The target is thioredoxin from Methanomicrobiales.

Target sequence: MAVKVISFYQEGCMGCEEQTPILREAEKDLGIKIEEIDAVKNPEYIKKYNLRVTPTTIVFDGDEVRERMEGLVHREDLEAAIRRHLTEPLPR

Starting binder: SLEREIRRFFRELAIEFYFLLVRYGFEEAEEGFEELSKARSVDEFAEAGERFLREHASPDIDLEKALDDFGALILKGKQFYREDFERRLLR

Folding the sequences together gives this model.
């Protein structure tokens, strides 16, 4: 099953502004894509995933939530959480 | 400054209130965020939030559950405010 990572944000959220470059670094380090979704423009996700704060980053394995990280997540913790669900280590 | 940090704290707490409003089905979530972001004390925030919830709950919204969740948000906010600001204000 392919790992999918979505980070939910809101415009004007300071933690979200700090989170974005961390997401881009994690993409490069892990060779994956991390989708960013504006929770205010897509409010169905607030209810669906019981979103309480932004940023909230969720790691999916198929349809299952495997990791749920509320608030700003530093690069080491973010990458570790995603790496736990990858099937092979990356060459770097 | 301390005043800027306090305004930022309540703006961030108002974001949590916004998400609460959306989760419970309030249509006026943006209005709630704007109103509560103006608060400058936890007591002021709590009073405004409770009033907002009572004034804007439609009949199919679980107001009592929304008030309980808001109470939990307030308790979290009180702890953060005490830890981050009270010592600096008392110097």
């Amino acid at each position: 099953m392919a790992v999918k990572v979505i980070s939910f944000y809101q415009e004007g959220c300071m933690g979200c502004e700090e989170q974005t470059p961390i997401l881009r670094e994690a993409e490069k380090d892990l060779g994956i894509k991390i989708e960013e979704i504006d929770a205010v423009k897509n409010p169905e996700y607030i209810k669906k995933y019981n979103l309480r704060v932004t940023p909230t980053t969720i790691v999916f394995d198929g349809d299952e939530v495997r990791e749920r990280m509320e608030g700003l997540v530093h690069r080491e913790d973010l990458e570790a959480a995603i790496r736990r669900h990858l099937t092979e280590p990356l060459p770097r | 400054s301390l005043e800027r940090e306090i305004r930022r704290f309540f703006r961030e707490l108002a974001i949590e209130f916004y998400f609460l409003l959306v989760r419970y089905g309030f249509e006026e979530a943006e209005e709630g965020f704007e109103e509560l972001s103006k608060a400058r004390s936890v007591d002021e925030f709590a009073e405004a939030g409770e009033r907002f919830l009572r004034e804007h709950a439609s009949p199919d919204i679980d107001l009592e559950k929304a008030l309980d969740d808001f109470g939990a948000l307030i308790l979290k906010g009180k702890q953060f405010y005490r830890e981050d600001f009270e010592r600096r204000l008392l110097r």

All structures and binding effects here are computed predictions, not experimental measurements.

## Design 1

Problem: In the binder's first helix, F19 rests against target I46, L51, R52, V53 and T54, and V22 against I46. What follows from F19V and V22M?

Solution: Predicted binding is reduced, with no reliable pose, so the start remains the baseline. Valine may be too short to replace the ring, or methionine may crowd the site.

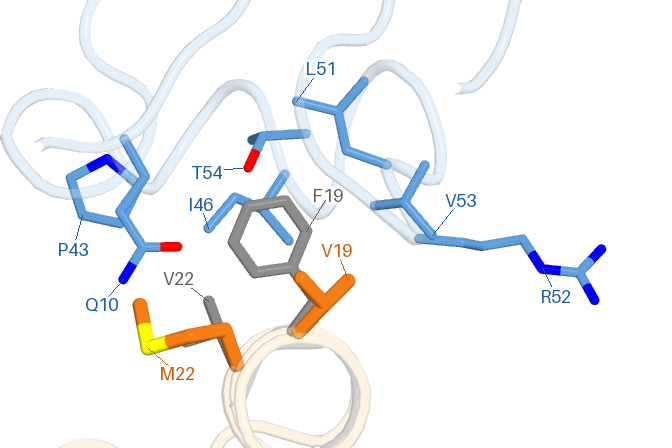
F19V and V22M on the earlier pose by target I46 and L51 to T54, with old side chains gray, new ones orange and target residues blue. These views use one predicted model apiece and draw its polar contacts as dashes; the text follows the consensus of the predictions, so the two can differ.

## Design 2

Problem: Binder R23, also in helix 1, touches target N50 and hydrogen bonds to the L51 backbone. How does R23L fare?

Solution: Predicted binding is essentially unchanged, and the baseline stays. Leucine lies against target K47 and R52. Binder E12 gains a hydrogen bond to the target's M14 backbone, and binder D69 a salt bridge to target R52, perhaps offsetting the lost bond.

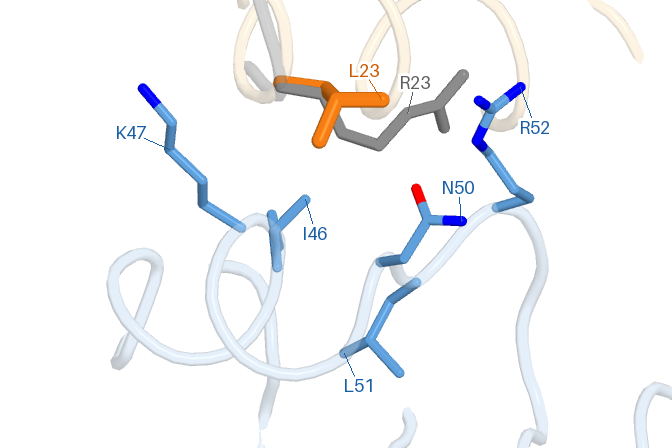
R23L beside target K47, N50, L51 and R52.

## Design 3

Problem: E12, in binder helix 1, only grazes target M14. Does shortening it with E12D matter?

Solution: The predicted effect is neutral, and the mutation is not kept. Aspartate has no lasting contact, while binder R11 gains a hydrogen bond to the target's G12 backbone. There is probably little to lose in this baseline.

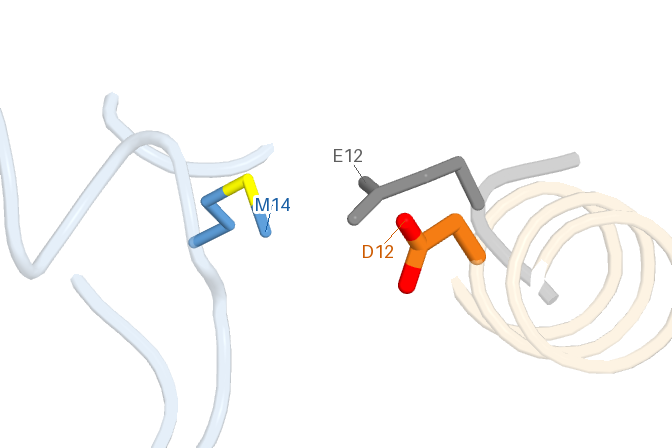
E12D near target M14.

## Design 4

Problem: R23K keeps the positive charge of the binder arginine that meets target N50 and the L51 backbone. Can lysine stand in?

Solution: The modelled interaction gets weaker, no dependable pose emerges, and R23 stays. Charge alone seems insufficient. Since leucine is tolerated, lysine may offer neither arginine's hydrogen bonding geometry nor leucine's nonpolar packing.

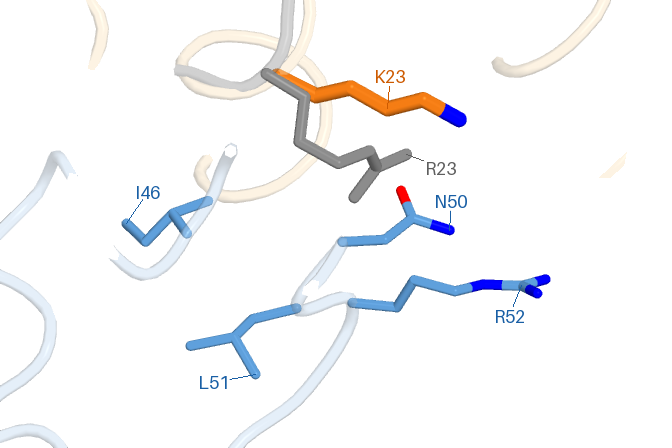
R23K laid onto the earlier pose near target N50, L51 and R52.

## Design 5

Problem: Along binder helix 1, R8 touches target M14, I15 brushes target Q10, and Y18 lies on target V40. What do R8K, I15Q and Y18F do?

Solution: They leave predicted binding about the same, and none is adopted. K8 and F18 keep the old partners, and Q15 settles against target Q10, so the interface appears largely preserved.

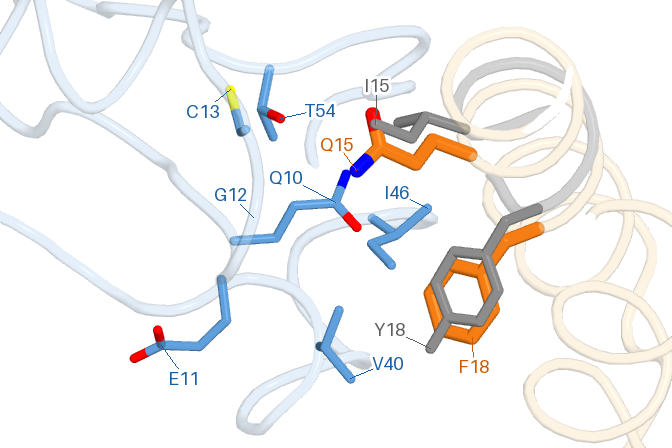
Y18F and I15Q with target Q10, C13 and V40.

## Design 6

Problem: Binder E3 in helix 1, G25 in the following loop and E64 in helix 4 all lack stable target contacts. What comes of E3R, G25D and E64D?

Solution: The modelled interface improves, making this the baseline. D25 forms a salt bridge with target K47, while R3 and D64 still lack partners. The new charge pair is the likeliest cause, though it is not tested alone.

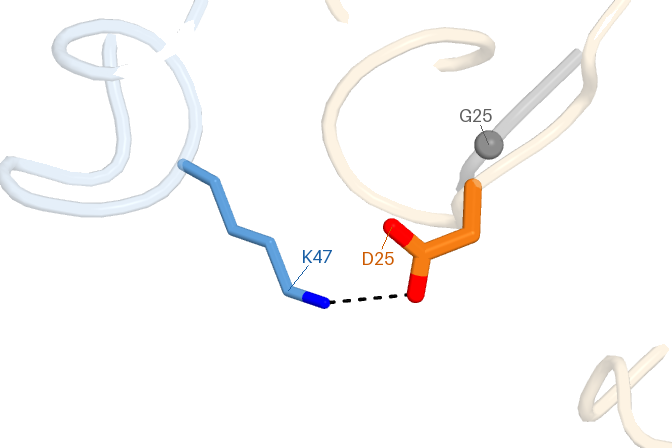
G25D and target K47.

## Design 7

Problem: Binder F19 now contacts target A39, I46 and L51 through T54. What happens when F19Y adds a hydroxyl?

Solution: The predicted effect is negative, so F19 stays. Tyrosine hydrogen bonds to target Q10 but loses A39 and L51. Accommodating a polar tip may cost more in packing than the bond returns.

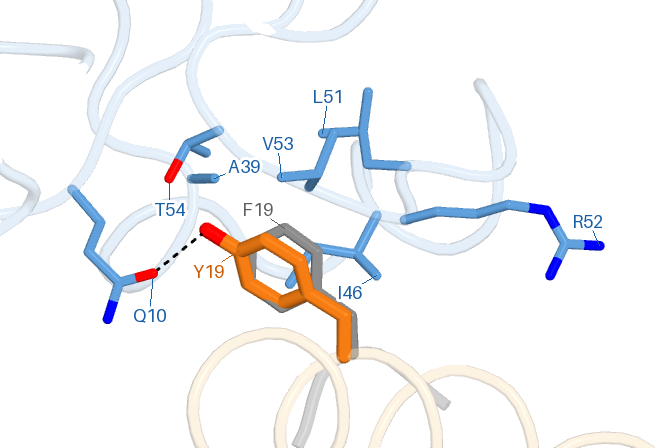
F19Y among target Q10, A39, I46 and L51 to T54.

## Design 8

Problem: Binder Y18 covers target V40, D25 pairs with target K47, and D69, in helix 4, skims target R52. Where do Y18G, D25S and D69K lead?

Solution: Predicted binding is greatly reduced, no pose is convincing, and the baseline holds. Any of them could contribute: glycine removes packing and tends to loosen helices, serine gives up a charge pair, and lysine may repel target R52.

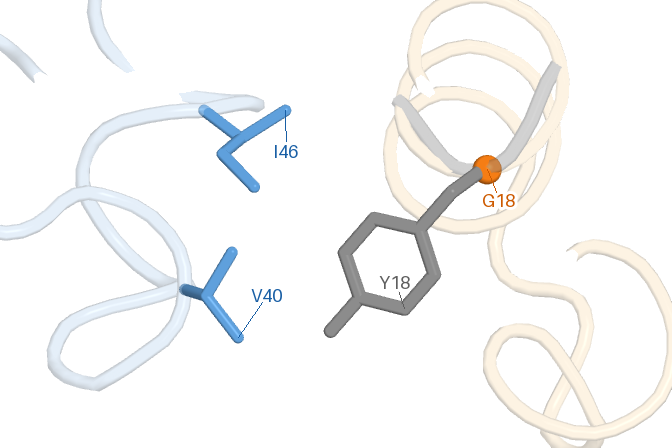
Y18G on the earlier pose beside target V40 and I46.

## Design 9

Problem: Binder F19 occupies the patch around target I46 and L51. Binder R23 touches target I46, N50 and R52 and hydrogen bonds to N50 and the L51 backbone, with its charge near that of R52. What about F19L with R23V?

Solution: Predicted binding is improved, and both mutations enter the baseline. L19 meets target Q10, I46, L51, R52 and V53, while V23 retains I46, N50 and R52. Binder D25 also packs against target K47. A better nonpolar fit and relief of charge repulsion may outweigh the lost hydrogen bonds.

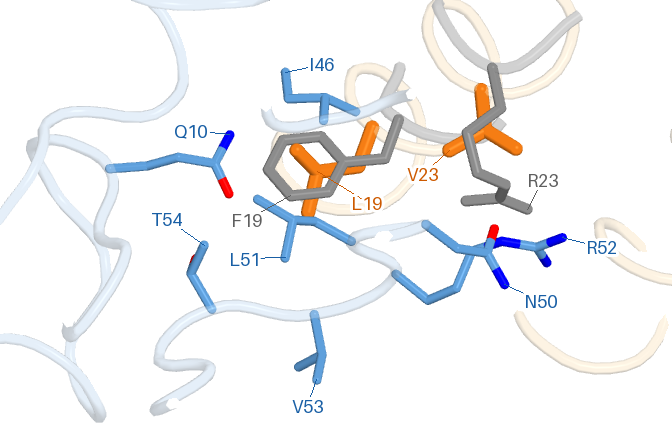
F19L and R23V with target Q10, I46 and N50 to T54.

## Design 10

Problem: Binder L19 sits among target Q10, I46, L51, R52 and V53. How does the site respond to L19W?

Solution: The modelled interface deteriorates sharply, with no trustworthy pose, and L19 stays. Tryptophan's double ring is probably too bulky for this space.

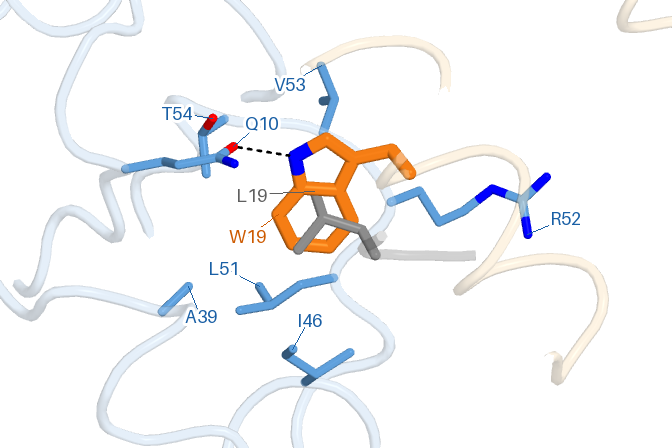
L19W with target Q10, A39, I46 and L51 to T54.

## Design 11

Problem: E16, in binder helix 1, lightly touches target R52 and V53, while E35, in helix 2, has no persistent contact. What is the effect of E16I and E35I?

Solution: The predicted effect is strongly negative, and both are dropped. The binder takes a different pose, and neither isoleucine holds a target contact. Losing two acids might weaken attraction to this positively charged site, but the contacts do not explain so large a change.

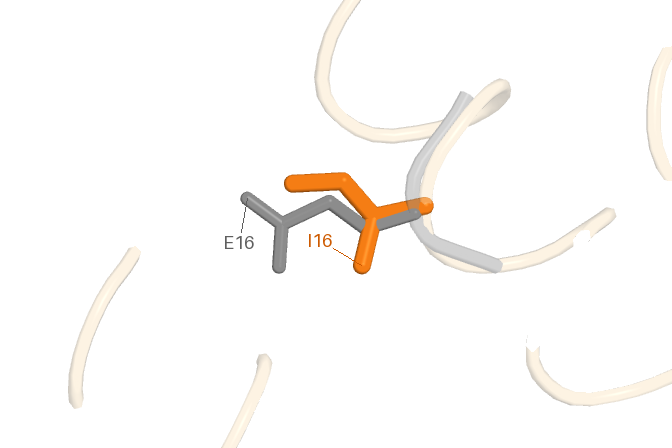
E16I, with the old binder laid onto the new pose and no target residue near enough to draw.

## Design 12

Problem: Binder I15 now lies against target Q10 and C13, and its backbone hydrogen bonds to Q10. What does I15M change?

Solution: The modelled interaction gets much stronger, giving a new baseline. Methionine keeps those contacts and adds target G12. Its longer, flexible side chain probably follows this target loop more closely than branched isoleucine can.

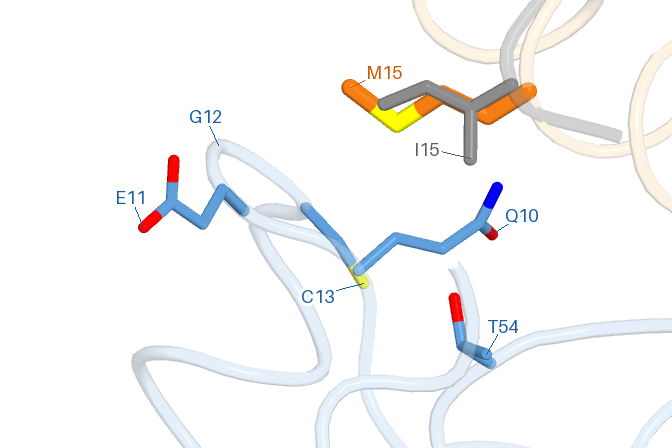
I15M beside target Q10, E11, G12 and C13.

## Design 13

Problem: Binder E12 now touches target M14 and hydrogen bonds to its backbone. Binder L19 fills the patch around target L51, and V22 meets target I46. How do E12V, L19N and V22Y fare?

Solution: Predicted binding is sharply reduced, without a reliable pose, and the baseline stands. Valine cannot make the side-chain hydrogen bond, asparagine brings polarity to a largely nonpolar patch, and tyrosine may be too large. Their shares cannot be separated.

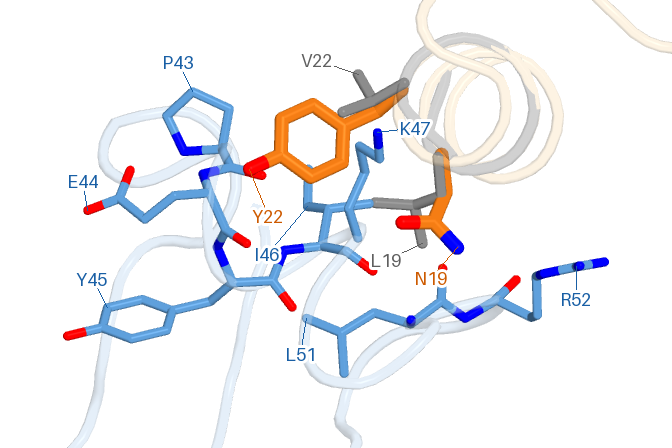
L19N and V22Y on the earlier pose near target P43, I46, K47 and L51.

## Design 14

Problem: Binder Y18 rests on target V40, while Y81, in helix 4, has no regular target partner. What results from Y18F and Y81W?

Solution: Predicted binding is practically unchanged, so neither is kept. F18 touches target V40 and I46, and W81 remains unengaged. As in design 5, the hydroxyl at position 18 looks dispensable.

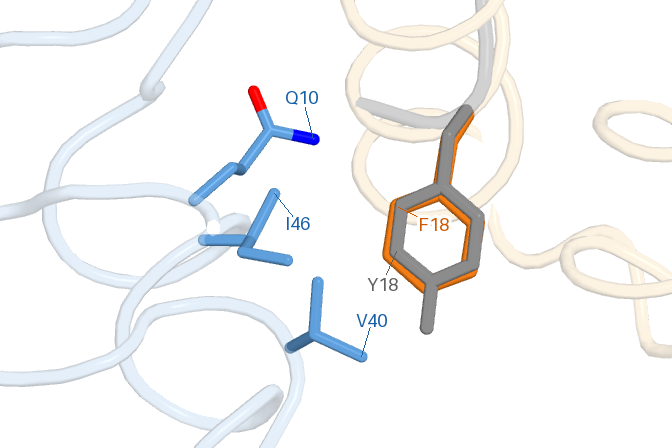
Y18F with target Q10, V40 and I46.

## Design 15

Problem: Binder R8, E16 and Y18 contact target M14, V53 and V40, respectively. What if R8A, E16D and Y18V shorten all three?

Solution: The modelled interface deteriorates, and the baseline is retained. A8 loses its contact, D16 only skims target R52, V53 and T54, and V18 scarcely reaches target Q10 and V40. Several small packing losses may add up.

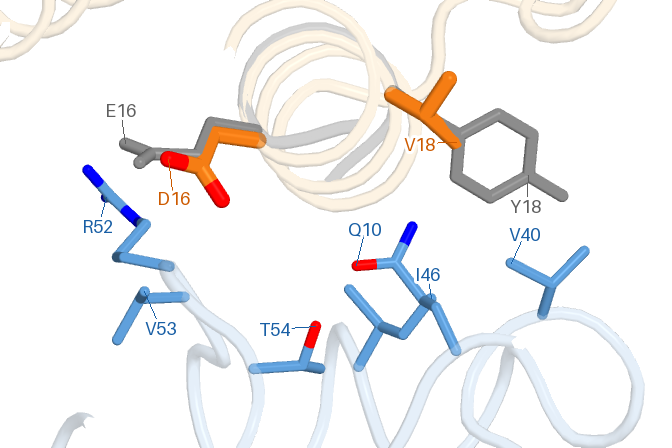
E16D and Y18V near target Q10, V40 and R52 to T54.

## Design 16

Problem: Binder E12 bonds to the target's M14 backbone, V22 touches target I46, and D69 now forms a salt bridge with target R52. What do the aromatic mutations E12W, V22W and D69Y bring?

Solution: The modelled interaction gets far weaker, no credible pose is found, and all are discarded. Losing both acidic partners probably hurts, and tryptophan may not fit at position 22.

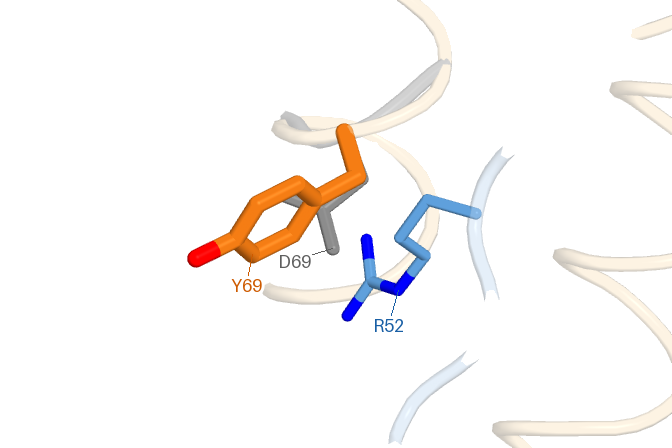
D69Y laid onto the earlier pose beside target R52.

## Design 17

Problem: Binder L19 still contacts target Q10, I46, L51, R52 and V53. What happens when L19F restores the starting residue?

Solution: The predicted effect is large and negative, so leucine stays. The ring adds target A39 and T54, but binder E12 loses its packing against target M14, and binder M15 its backbone hydrogen bond to target Q10. The larger residue may shift the helix, gaining local contacts at its neighbours' expense.

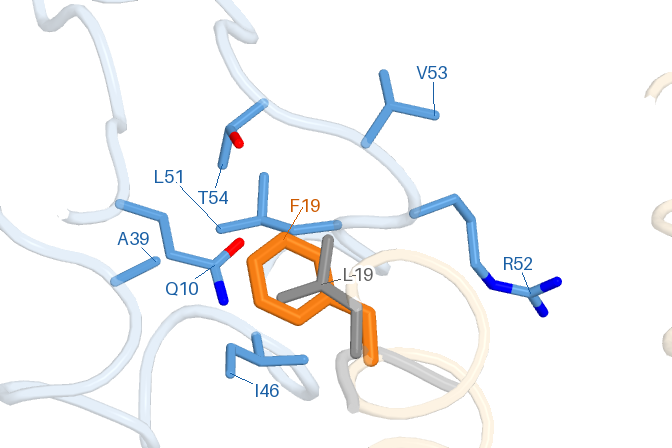
L19F among target Q10, A39, I46 and L51 to T54.

## Design 18

Problem: Binder M15 lines target Q10, G12 and C13, V23 meets target I46 and R52, and D25 pairs with target K47. How do M15N, V23E and D25Q compare?

Solution: Predicted binding is much reduced, leaving the baseline in place. N15 keeps only target Q10, and Q25 hardly reaches target K47. E23 touches target K47 and N50 and forms a salt bridge with R52, which apparently cannot make up for the losses.

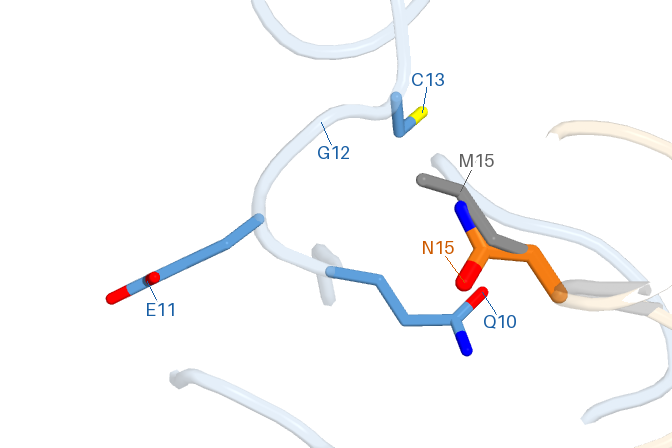
M15N beside target Q10, E11, G12 and C13.

## Design 19

Problem: Binder E12 engages target M14, M15 follows the target loop from Q10 to C13, and E16 rests on target V53. What follows from E12R, M15R and E16F?

Solution: The modelled interface deteriorates severely, with no dependable pose, and the mutations are rejected. Added bulk may disrupt the fit, and a more positive helix may suit the surface around target R52 poorly.

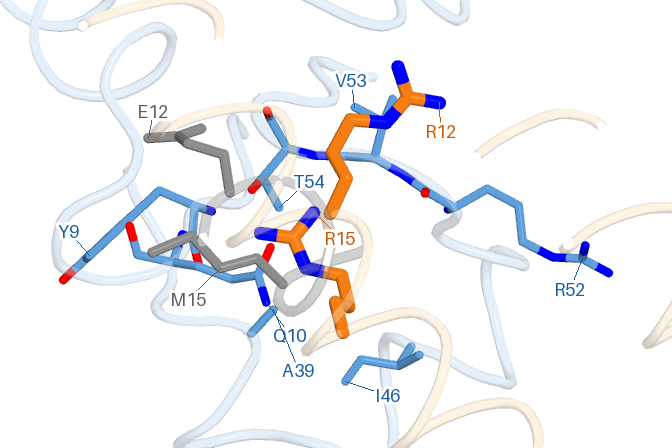
M15R and E12R on the earlier pose near target Q10, R52, V53 and T54.

## What the predictions favor

The best overall is design 12, which carries E3R, I15M, F19L, R23V, G25D and E64D. Its predicted binding is greatly improved over the start, and its interface is modelled with confidence.

Final binder: SLRREIRRFFRELAMEFYLLLVVYDFEEAEEGFEELSKARSVDEFAEAGERFLREHASPDIDLDKALDDFGALILKGKQFYREDFERRLLR

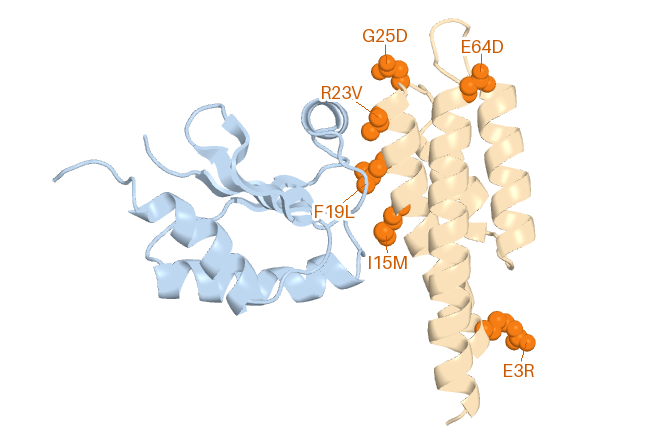
The final complex, with the target pale blue, the binder pale orange and side chains that differ from the start as orange spheres.

The predictions favor a first helix that presents moderately sized nonpolar side chains. Binder position 15 prefers methionine along target Q10, G12 and C13. Position 19 prefers leucine in the patch formed by target Q10, I46, L51, R52 and V53. Valines at 22 and 23 cover target I46, and either tyrosine or phenylalanine at 18 suits target V40.

Around this core, the favored design places acids: binder D25 at target K47, D69 at target R52, E12 at the target's M14 backbone and E16 against target V53. Binder R8 adds packing against target M14. Support for these outer positions comes mostly from combined mutations, so their individual value is less certain.

The models argue against aromatic rings at position 19 and lysine at 23. More tentatively, they disfavor small or polar residues at 19, extra bulk at 22, removing the ring at 18, and replacing the surrounding acids with neutral or positive residues.